User: The target is UDP-glucose 4-epimerase from Burkholderia, possibly just one domain of it.

Target sequence: MTISGELNEADWTVAIETVGVATGGYRCRVHVTVRSPDCRCEHVFPHHRVFATEREAALEGLRSGMTWVEMKKSDTFTY

Starting antibody Fv, with each chain numbered sequentially: VH: QVQLVESGGGVVQPGGSLRLSCAASGFTFSNYDMHWVRQVPGKGLEWVAIILSYRSFAYYADSVQGRFTISRDNSKKTLFLRMNSLRAEDTAVYYCAKEGDDTPDFDYWGQGTLVTVSS VL: DIQMTQSPSTLSASVGDRVTITCRASQGISDYLAWYQQKPGKAPKLLIYKASTLQSGVPSRFSGSGSGTEFTLTITSLQPEDFATYYCQQHKSTPTFGQGTKVEIK

Here is the predicted structure of the unmutated complex.
Amino acid sequence: MTISGELNEADWTVAIETVGVATGGYRCRVHVTVRSPDCRCEHVFPHHRVFATEREAALEGLRSGMTWVEMKKSDTFTY
Amino acid sequence: QVQLVESGGGVVQPGGSLRLSCAASGFTFSNYDMHWVRQVPGKGLEWVAIILSYRSFAYYADSVQGRFTISRDNSKKTLFLRMNSLRAEDTAVYYCAKEGDDTPDFDYWGQGTLVTVSS
Amino acid sequence: DIQMTQSPSTLSASVGDRVTITCRASQGISDYLAWYQQKPGKAPKLLIYKASTLQSGVPSRFSGSGSGTEFTLTITSLQPEDFATYYCQQHKSTPTFGQGTKVEIK
């Protein structure tokens, strides 16, 4: 797994893998790890857009991953 | 007036560690992504690392990944580079660089600090 | 990584000459290119960004052109203070620099 950048917190990690596309531009894959007493869960999902620069892909991937964590923490821990 | 002043360079043996600092003034430090760029004496420039203003997200050149850590203290307007497991090829002048307002190019640079890794 | 290749590596010129430095990218980088000037013992100084936009305070004898893979820096009337090394740099991906072009007095 090629990692272009990451943000680590005590209970989660978001790592962004950027991939150049044949026609120019960049996509990203978002790797999220959530650590809880019940699991160490890993989720991987693509961002649908092709971005002009690698950095744009990384930033939007990071924002998407953090949004995902926020939603899952609200759903998972609001019982 | 934008100013960037590096410090912490010196002579160290292979496998050693150093921490570089960059004092920033003349701009709102917390709003800007910051970089380290190095130059081997008499040779070209190599980008080393970036730390974003956004959540302090960081990434590194492959040549330093796992050995160097970029960090920032926004309250002290200071950028850092902790260098571990130093090698001879890390010998260089290290520059602190500010990103521009509109594009991610380096509109201001410090004068650099020399790191020499020798046995 | 995107490789940046400059030519020539060294250029000898006289005051008043028109000089042109070329930078080639290993893949298309649109206009995500900057030019820097560096004098001995000094940090690089930004001259041009977005391939052709002159940084504030840079003399108008400097100009940049190109897009995609081929870019040029032109100095239309070389002055004594222009003898320096010039670097191109792309920011479409992980930043990389050309190897530099040293402009020397003839």
């Amino acid at each position: 797994m090629t990692i272009s950048g990451e943000l680590n917190e005590a209970d989660w990690t978001v790592a962004i893998e950027t991939v150049g596309v044949a026609t120019g531009g960049y996509r990203c894959r978002v790797h999220v790890t959530v650590r809880s007493p019940d699991c160490r869960c890993e989720h991987v999902f693509p961002h649908h857009r092709v971005f002009a620069t690698e950095r744009e892909a990384a930033l939007e991937g990071l924002r998407s991953g953090m949004t995902w964590v926020e939603m899952k923490k609200s759903d998972t821990f609001t019982y | 007036q934008v100013q960037l002043v590096e410090s912490g360079g010196g002579v160290v043996q292979p496998g050693g560690s150093l921490r570089l600092s960059c004092a920033a003034s003349g701009f709102t430090f917390s709003n800007y992504d910051m970089h380290w760029v190095r130059q081997v004496p008499g040779k070209g420039l190599e980008w080393v690392a970036i730390i974003l203003s956004y959540r302090s997200f960081a990434y590194y050149a492959d040549s330093v990944q796992g050995r160097f850590t970029i960090s920032r203290d926004n309250s002290k307007k200071t950028l850092f580079l902790r260098m571990n497991s130093l090698r001879a090829e890390d010998t260089a002048v290290y520059y602190c660089a500010k990103e521009g307002d509109d594009t991610p190019d380096f509109d201001y640079w410090g004068q650099g600090t020399l790191v020499t890794v020798s046995s | 990584d995107i490789q940046m290749t400059q030519s020539p590596s060294t250029l000898s010129a006289s005051v008043g000459d028109r000089v042109t430095i070329t930078c080639r990218a290993s893949q298309g980088i649109s206009d995500y290119l900057a030019w820097y000037q560096q004098k001995p013992g000094k940090a690089p100084k930004l001259l041009i960004y977005k391939a052709s936009t002159l940084q504030s305070g840079v003399p108008s004898r400097f100009s940049g052109s190109g897009s995609g893979t081929e870019f040029t820096l032109t100095i239309t009337s070389l002055q004594p203070e222009d003898f320096a090394t010039y670097y191109c740099q792309q920011h479409k991906s992980t930043p990389t620099f050309g190897q530099g072009t040293k402009v020397e007095i003839k």

Reply: All structures and binding changes here are a model's predictions, not measurements.

User: What does heavy-chain D33Q + light-chain Y32V do?

Reply: Computed binding goes down sharply, and the starting antibody remains the working design. Heavy-chain D33, in CDR-H1, forms a salt bridge with target R55, while light-chain Y32, in CDR-L1, rests against target A52 and T53. Glutamine removes the charge and valine the broad ring. The model cannot place the mutant reliably, and either replacement could be responsible.

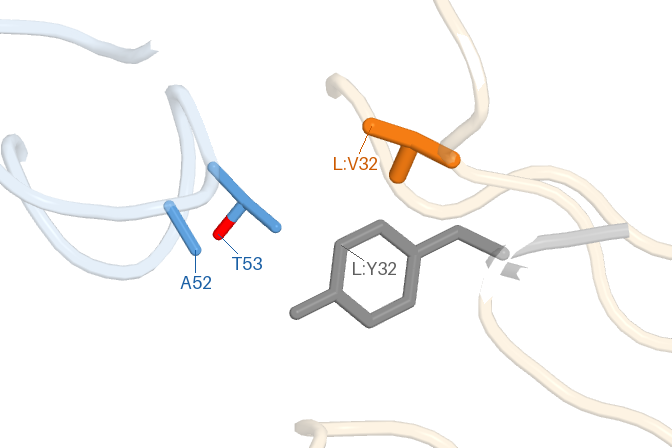
Light-chain Y32V beside target A52 and T53, with the old side chain in gray, the new one in orange and target residues in blue. Throughout, dashed lines are the polar contacts of just the one model drawn; the text goes by what most predictions agree on, which may be fewer bonds.

User: What about heavy-chain R55Y?

Reply: Predicted affinity is much higher, and this mutant becomes the working design. The arginine, in CDR-H2, touches target M66, whereas tyrosine reaches both M66 and L7. Those side chains are hydrophobic, so an uncharged ring probably suits them better. Elsewhere, heavy-chain P104 now meets the target's own R55, and light-chain K92 gains a hydrogen bond to the backbone of target A52.

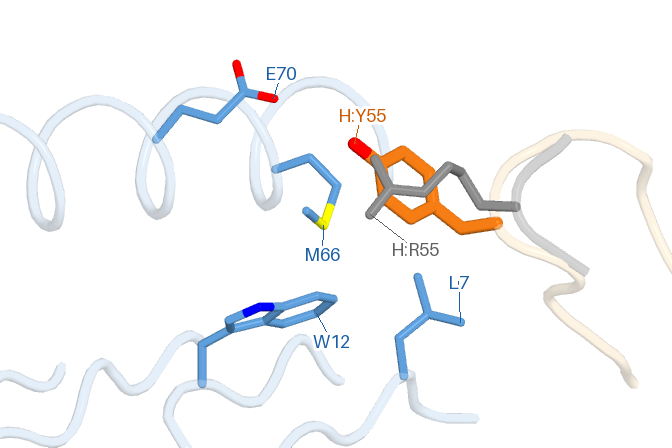
Heavy-chain R55Y with target L7, W12, M66 and E70.

User: How does heavy-chain D33N fare?

Reply: It ranks far lower and is not kept. Asparagine is nearly the size of aspartate but neutral, so it cannot form the salt bridge with target R55, and no dependable complex emerges. With shape so little altered, the negative charge looks like the important feature.

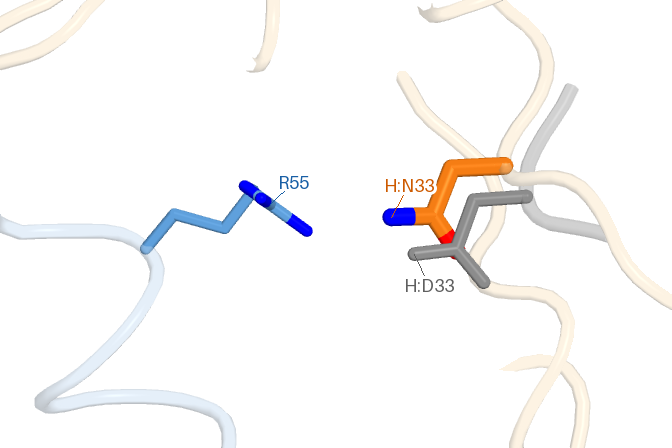
Heavy-chain D33N next to target R55.

User: And light-chain Y32E?

Reply: The mutant is much less likely to bind, by the model, so the tyrosine stays. Its ring lies against target A52 and T53, while the glutamate version has no trustworthy docking. A flexible, charged side chain is probably a poor substitute for a flat surface against these small, neutral residues.

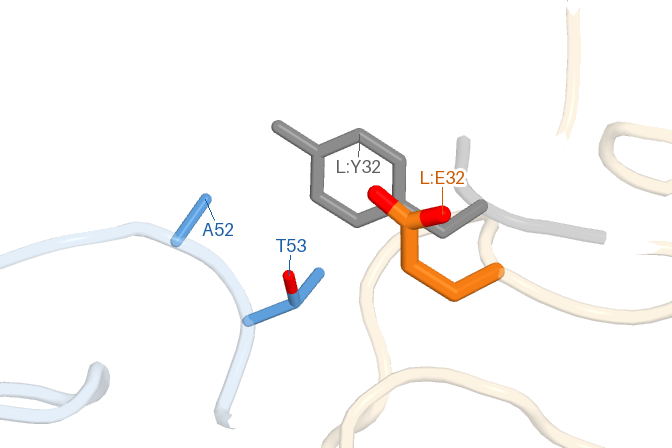
Light-chain Y32E near target A52 and T53.

User: What happens with heavy-chain F57N?

Reply: Computed binding drops steeply, and the replacement is discarded. F57, in CDR-H2, lies along target G5, E6 and L7 on a strand, and also touches I16 and the helix residue L62. Asparagine is too small and polar to be an obvious fit for that largely hydrophobic site, which may be why the model finds no convincing arrangement.

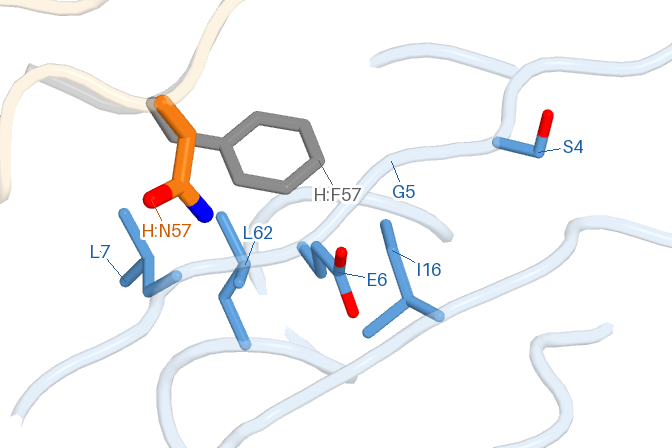
Heavy-chain F57N overlaid on the earlier design's pose, with target G5, E6, L7, I16 and L62.

User: What does heavy-chain Y55L give?

Reply: It ranks about the same, and the working design keeps its tyrosine. Leucine touches target L7 and M66 just as the ring does. This suggests that the position needs hydrophobic bulk, with no particular requirement for an aromatic ring or a hydroxyl.

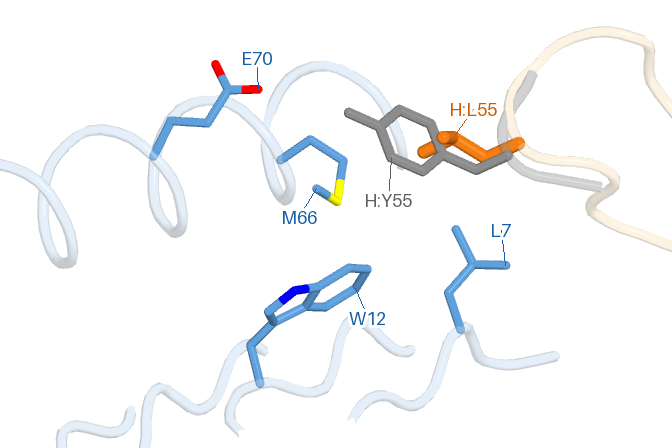
Heavy-chain Y55L with target L7, W12, M66 and E70.

User: How about heavy-chain Y54W + light-chain K92F?

Reply: Predicted affinity is far lower, and neither is adopted. Heavy-chain Y54, in CDR-H2, sits against a target helix at L59, L62, R63 and M66. Light-chain K92, in CDR-L3, touches target Y26, hydrogen-bonds to the backbones of G24 and A52, and pairs backbone to backbone with E54. Tryptophan could crowd the helix, and phenylalanine lacks lysine's hydrogen-bonding tip, but the mutant's placement is too uncertain to separate these possibilities.

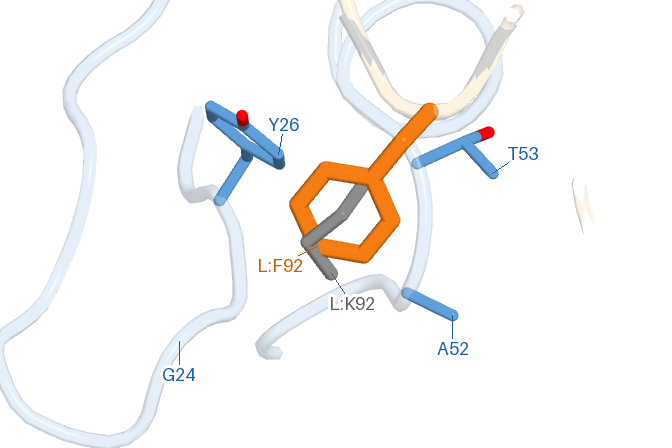
Light-chain K92F overlaid on the earlier design's pose, near target G24, Y26, A52 and T53.

User: What is the effect of heavy-chain Y55R + light-chain Y32D?

Reply: Computed binding goes down a long way, so the working design stands. The restored arginine keeps target M66 but loses L7. The aspartate only grazes target T53 and gives up A52.

Other contacts shift too. Heavy-chain F57 leaves target L7 and picks up A58, heavy-chain Y59 moves from target I3 to S4, and heavy-chain P104 loses target R55. A new backbone hydrogen bond joins heavy-chain A58 to target E6. Arginine is already the poorer choice at heavy-chain 55, so the aspartate's share of the decline is unclear.

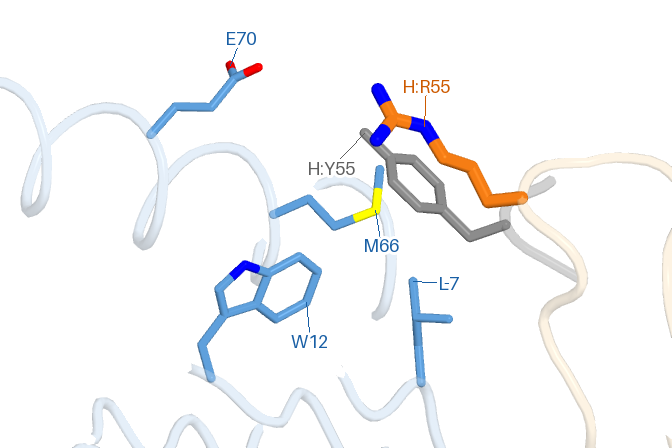
Heavy-chain Y55R with target L7, W12, M66 and E70.

User: And heavy-chain D33E + Y55D?

Reply: This pair ranks far lower and is dropped. Glutamate preserves the charge that pairs with target R55 but lengthens the side chain, while aspartate puts a charge where tyrosine covers hydrophobic target L7 and M66. The second looks chemically harsher, though neither is isolated here and the model settles on no credible complex.

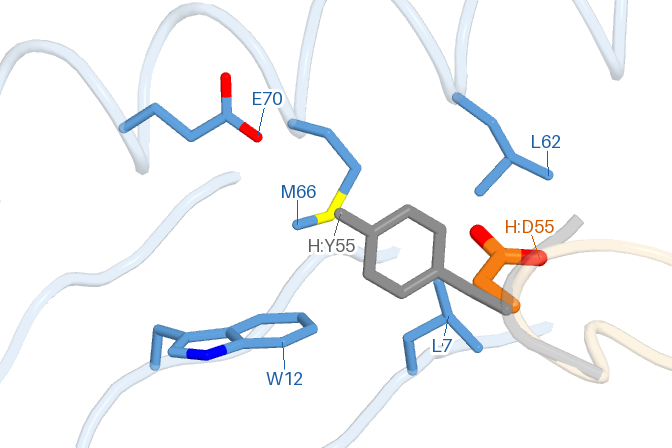
Heavy-chain Y55D overlaid on the earlier design's pose, with target L7, W12, L62, M66 and E70.

User: What does heavy-chain Y59K do?

Reply: By the model, it is far less likely to bind, and Y59 is retained. This CDR-H2 tyrosine leans on target I3, near the target's N-terminus. A slender, charged lysine probably covers an isoleucine less well than a ring does, although the predicted binding mode is too uncertain to show that.

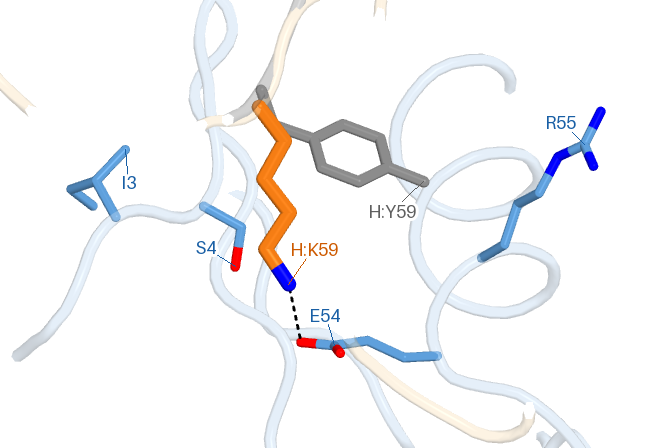
Heavy-chain Y59K with target I3, S4, E54 and R55.

User: What about heavy-chain F57Y?

Reply: Predicted affinity falls greatly, so phenylalanine stays. Tyrosine adds only a hydroxyl to the ring that sits among target G5, E6, L7, I16 and L62, yet the antibody no longer docks reliably. The site may have no room for that group, or no hydrogen-bond partner to offset burying it.

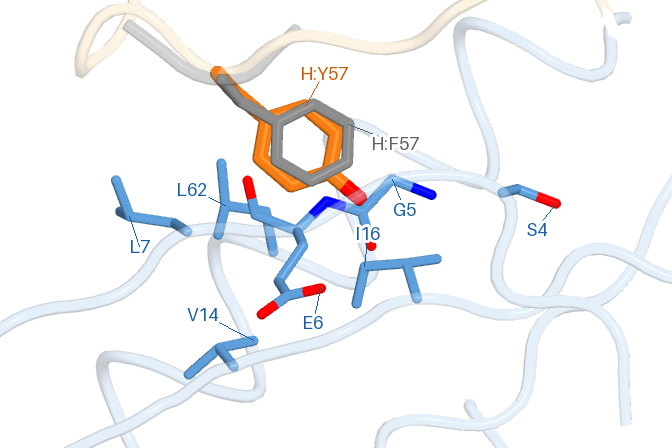
Heavy-chain F57Y among target G5, E6, L7, V14, I16 and L62.

User: How does heavy-chain F57I + light-chain S93A turn out?

Reply: It ranks much lower, and both replacements are left behind. Isoleucine is hydrophobic, but its shorter, branched shape may not span the gap from target G5 to L62 as the ring does. Light-chain S93, in CDR-L3, only brushes target Y26 and E54. That makes F57I the likelier cause, but the two change together and there is no reliable structure to inspect.

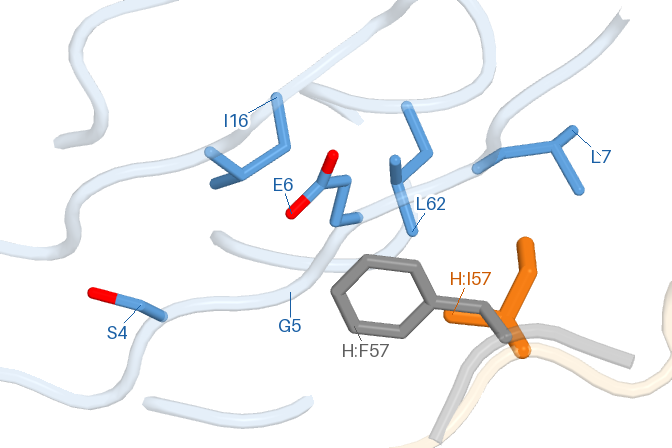
Heavy-chain F57I with target G5, E6, L7, I16 and L62.

User: And heavy-chain F57Q?

Reply: Computed binding goes down heavily, leaving the working design as it is. Glutamine reaches farther than asparagine but still brings a polar amide to target L7, I16 and L62, and its placement is similarly doubtful. Taken together, the replacements here suggest a site that needs both phenylalanine's shape and its nonpolar character.

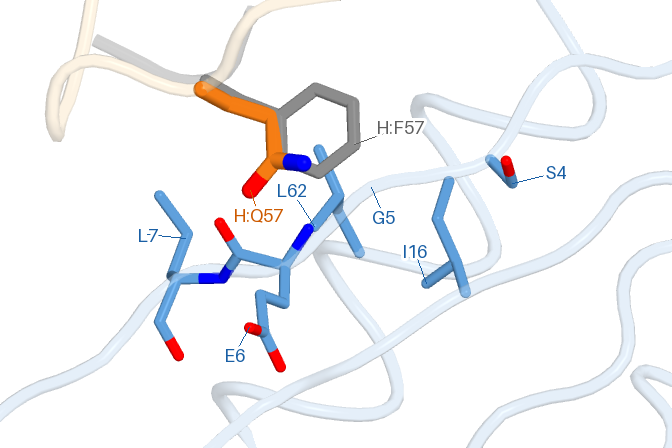
Heavy-chain F57Q overlaid on the earlier design's pose, with target G5, E6, L7, I16 and L62.

User: What happens with heavy-chain E99L?

Reply: The model makes this mutant much less likely to bind, and it is set aside. E99, in CDR-H3, joins heavy-chain D33 in forming salt bridges with target R55. Leucine cannot do that, and the predicted complex becomes unreliable. Since D33N behaves similarly, the arginine appears to need both acidic partners.

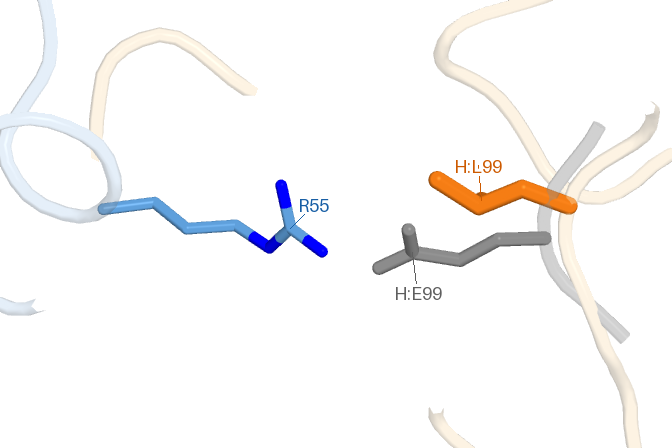
Heavy-chain E99L overlaid on the earlier design's pose, beside target R55.

User: What does light-chain K92V give?

Reply: Predicted affinity is essentially unchanged, and the working design keeps lysine. Valine loses the hydrogen bonds to the backbones of target G24 and A52, but still touches Y26 and retains the backbone pairing with E54. The lysine's hydrogen bonds therefore seem dispensable, and their loss alone is unlikely to explain the earlier mutant containing K92F.

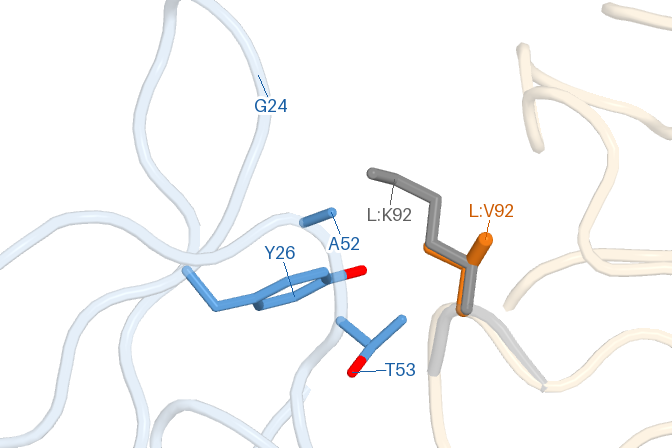
Light-chain K92V near target G24, Y26, A52 and T53.

User: How about heavy-chain D33E + Y54M?

Reply: It ranks lower and is not carried forward. Glutamate maintains the salt bridge with target R55. Methionine holds on to target L59, L62 and R63 but loses the tyrosine's contact with M66. Meanwhile, heavy-chain Y55 gains target L62, and heavy-chain P104 loses target R55. The cost could come from thinner coverage of the helix, from fitting in a longer acid, or from both.

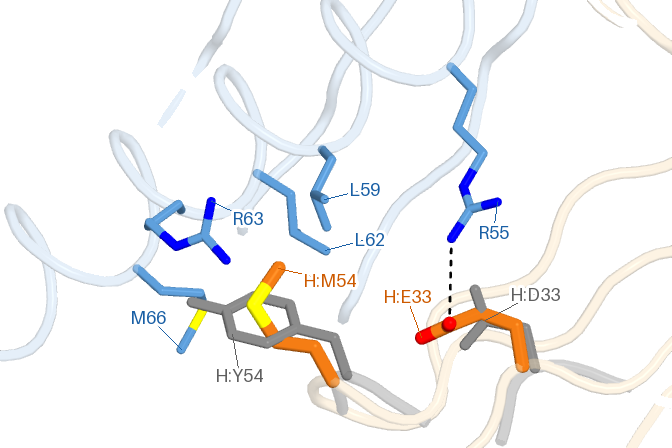
Heavy-chain Y54M and D33E with target R55, L59, L62, R63 and M66.

User: What is the result of heavy-chain L52V?

Reply: Computed binding goes down markedly, so leucine stays. L52, in CDR-H2, makes only light contact with target R55, L59 and L62. Valine sits against L59, while neighboring heavy-chain Y54 loses its contact with that residue. The shorter, beta-branched side chain may change how the loop meets the helix, but these modest shifts do not explain so large a decline.

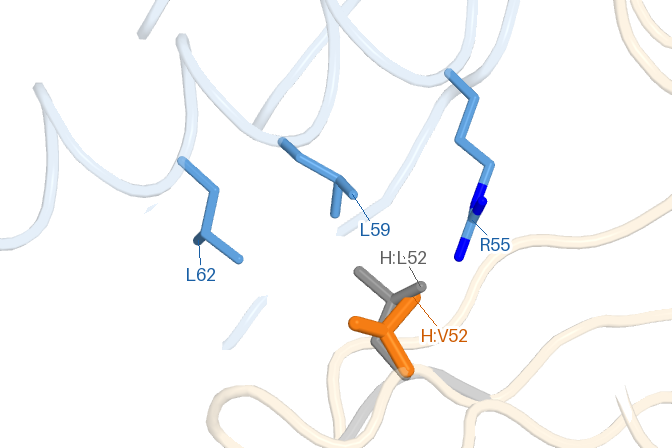
Heavy-chain L52V with target R55, L59 and L62.

User: And heavy-chain I50T + Y55L?

Reply: Predicted affinity is higher, and this mutant becomes the working design. I50, in CDR-H2, just skims target R55, and the smaller threonine has no consistent target contact. Leucine keeps the tyrosine's contacts with target L7 and M66. Heavy-chain W47 gains target M1 and heavy-chain L52 settles against target R55, while heavy-chain Y54 loses target M66 and heavy-chain P104 loses target R55.

Because Y55L alone makes little difference, the gain probably comes from I50T, by itself or in combination with the leucine. Threonine may act indirectly, giving its neighbors room to adjust.

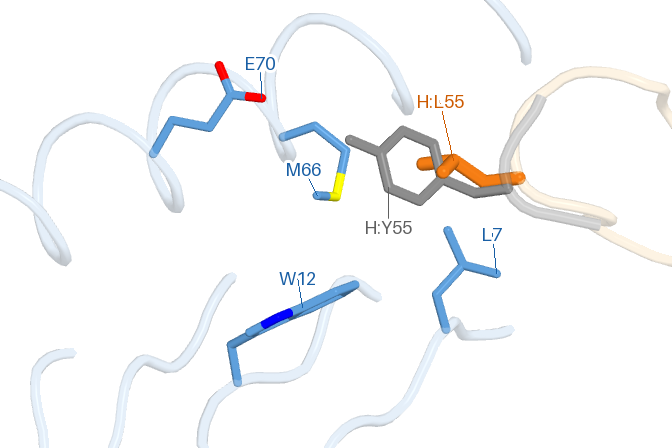
Heavy-chain Y55L with target L7, W12, M66 and E70.

User: Which design is best overall?

Reply: It is the one carrying heavy-chain I50T + R55L relative to the start, with the light chain unchanged. It ranks far higher than the starting antibody, and the model is confident in its interface.

Final sequence: VH: QVQLVESGGGVVQPGGSLRLSCAASGFTFSNYDMHWVRQVPGKGLEWVATILSYLSFAYYADSVQGRFTISRDNSKKTLFLRMNSLRAEDTAVYYCAKEGDDTPDFDYWGQGTLVTVSS VL: DIQMTQSPSTLSASVGDRVTITCRASQGISDYLAWYQQKPGKAPKLLIYKASTLQSGVPSRFSGSGSGTEFTLTITSLQPEDFATYYCQQHKSTPTFGQGTKVEIK

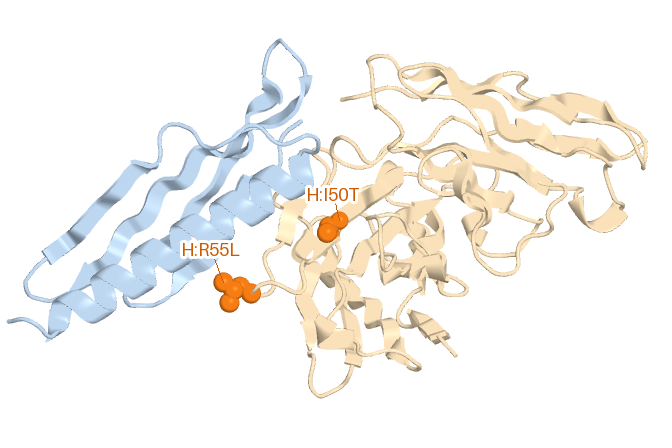
The whole final complex, with the target in pale blue, the antibody in pale orange and the side chains that differ from the start as orange spheres.

User: What does this target want from a binder?

Reply: The predictions favor a pair of acids around target R55, supplied by heavy-chain D33 and E99, next to a closely fitted, largely hydrophobic CDR-H2. In that loop, heavy-chain 57 prefers phenylalanine against the target's G5 to L7 strand, I16 and L62. Heavy-chain 55 takes leucine or tyrosine over target L7 and M66. Heavy-chain Y59 on target I3 and heavy-chain L52 beside target R55 are worth preserving, as probably is heavy-chain Y54 on the helix. Threonine is favored at heavy-chain 50, at least alongside L55.

Light-chain Y32 provides a ring against target A52 and T53, while light-chain K92 and T94 hold target E54 through backbone hydrogen bonds. Light-chain 92 also accepts valine.

The predictions argue against neutralizing either acid, shortening heavy-chain L52 to valine, or placing charge at heavy-chain 55, heavy-chain 59 or light-chain 32. They also argue against altering heavy-chain F57, where even an added hydroxyl sharply lowers computed binding.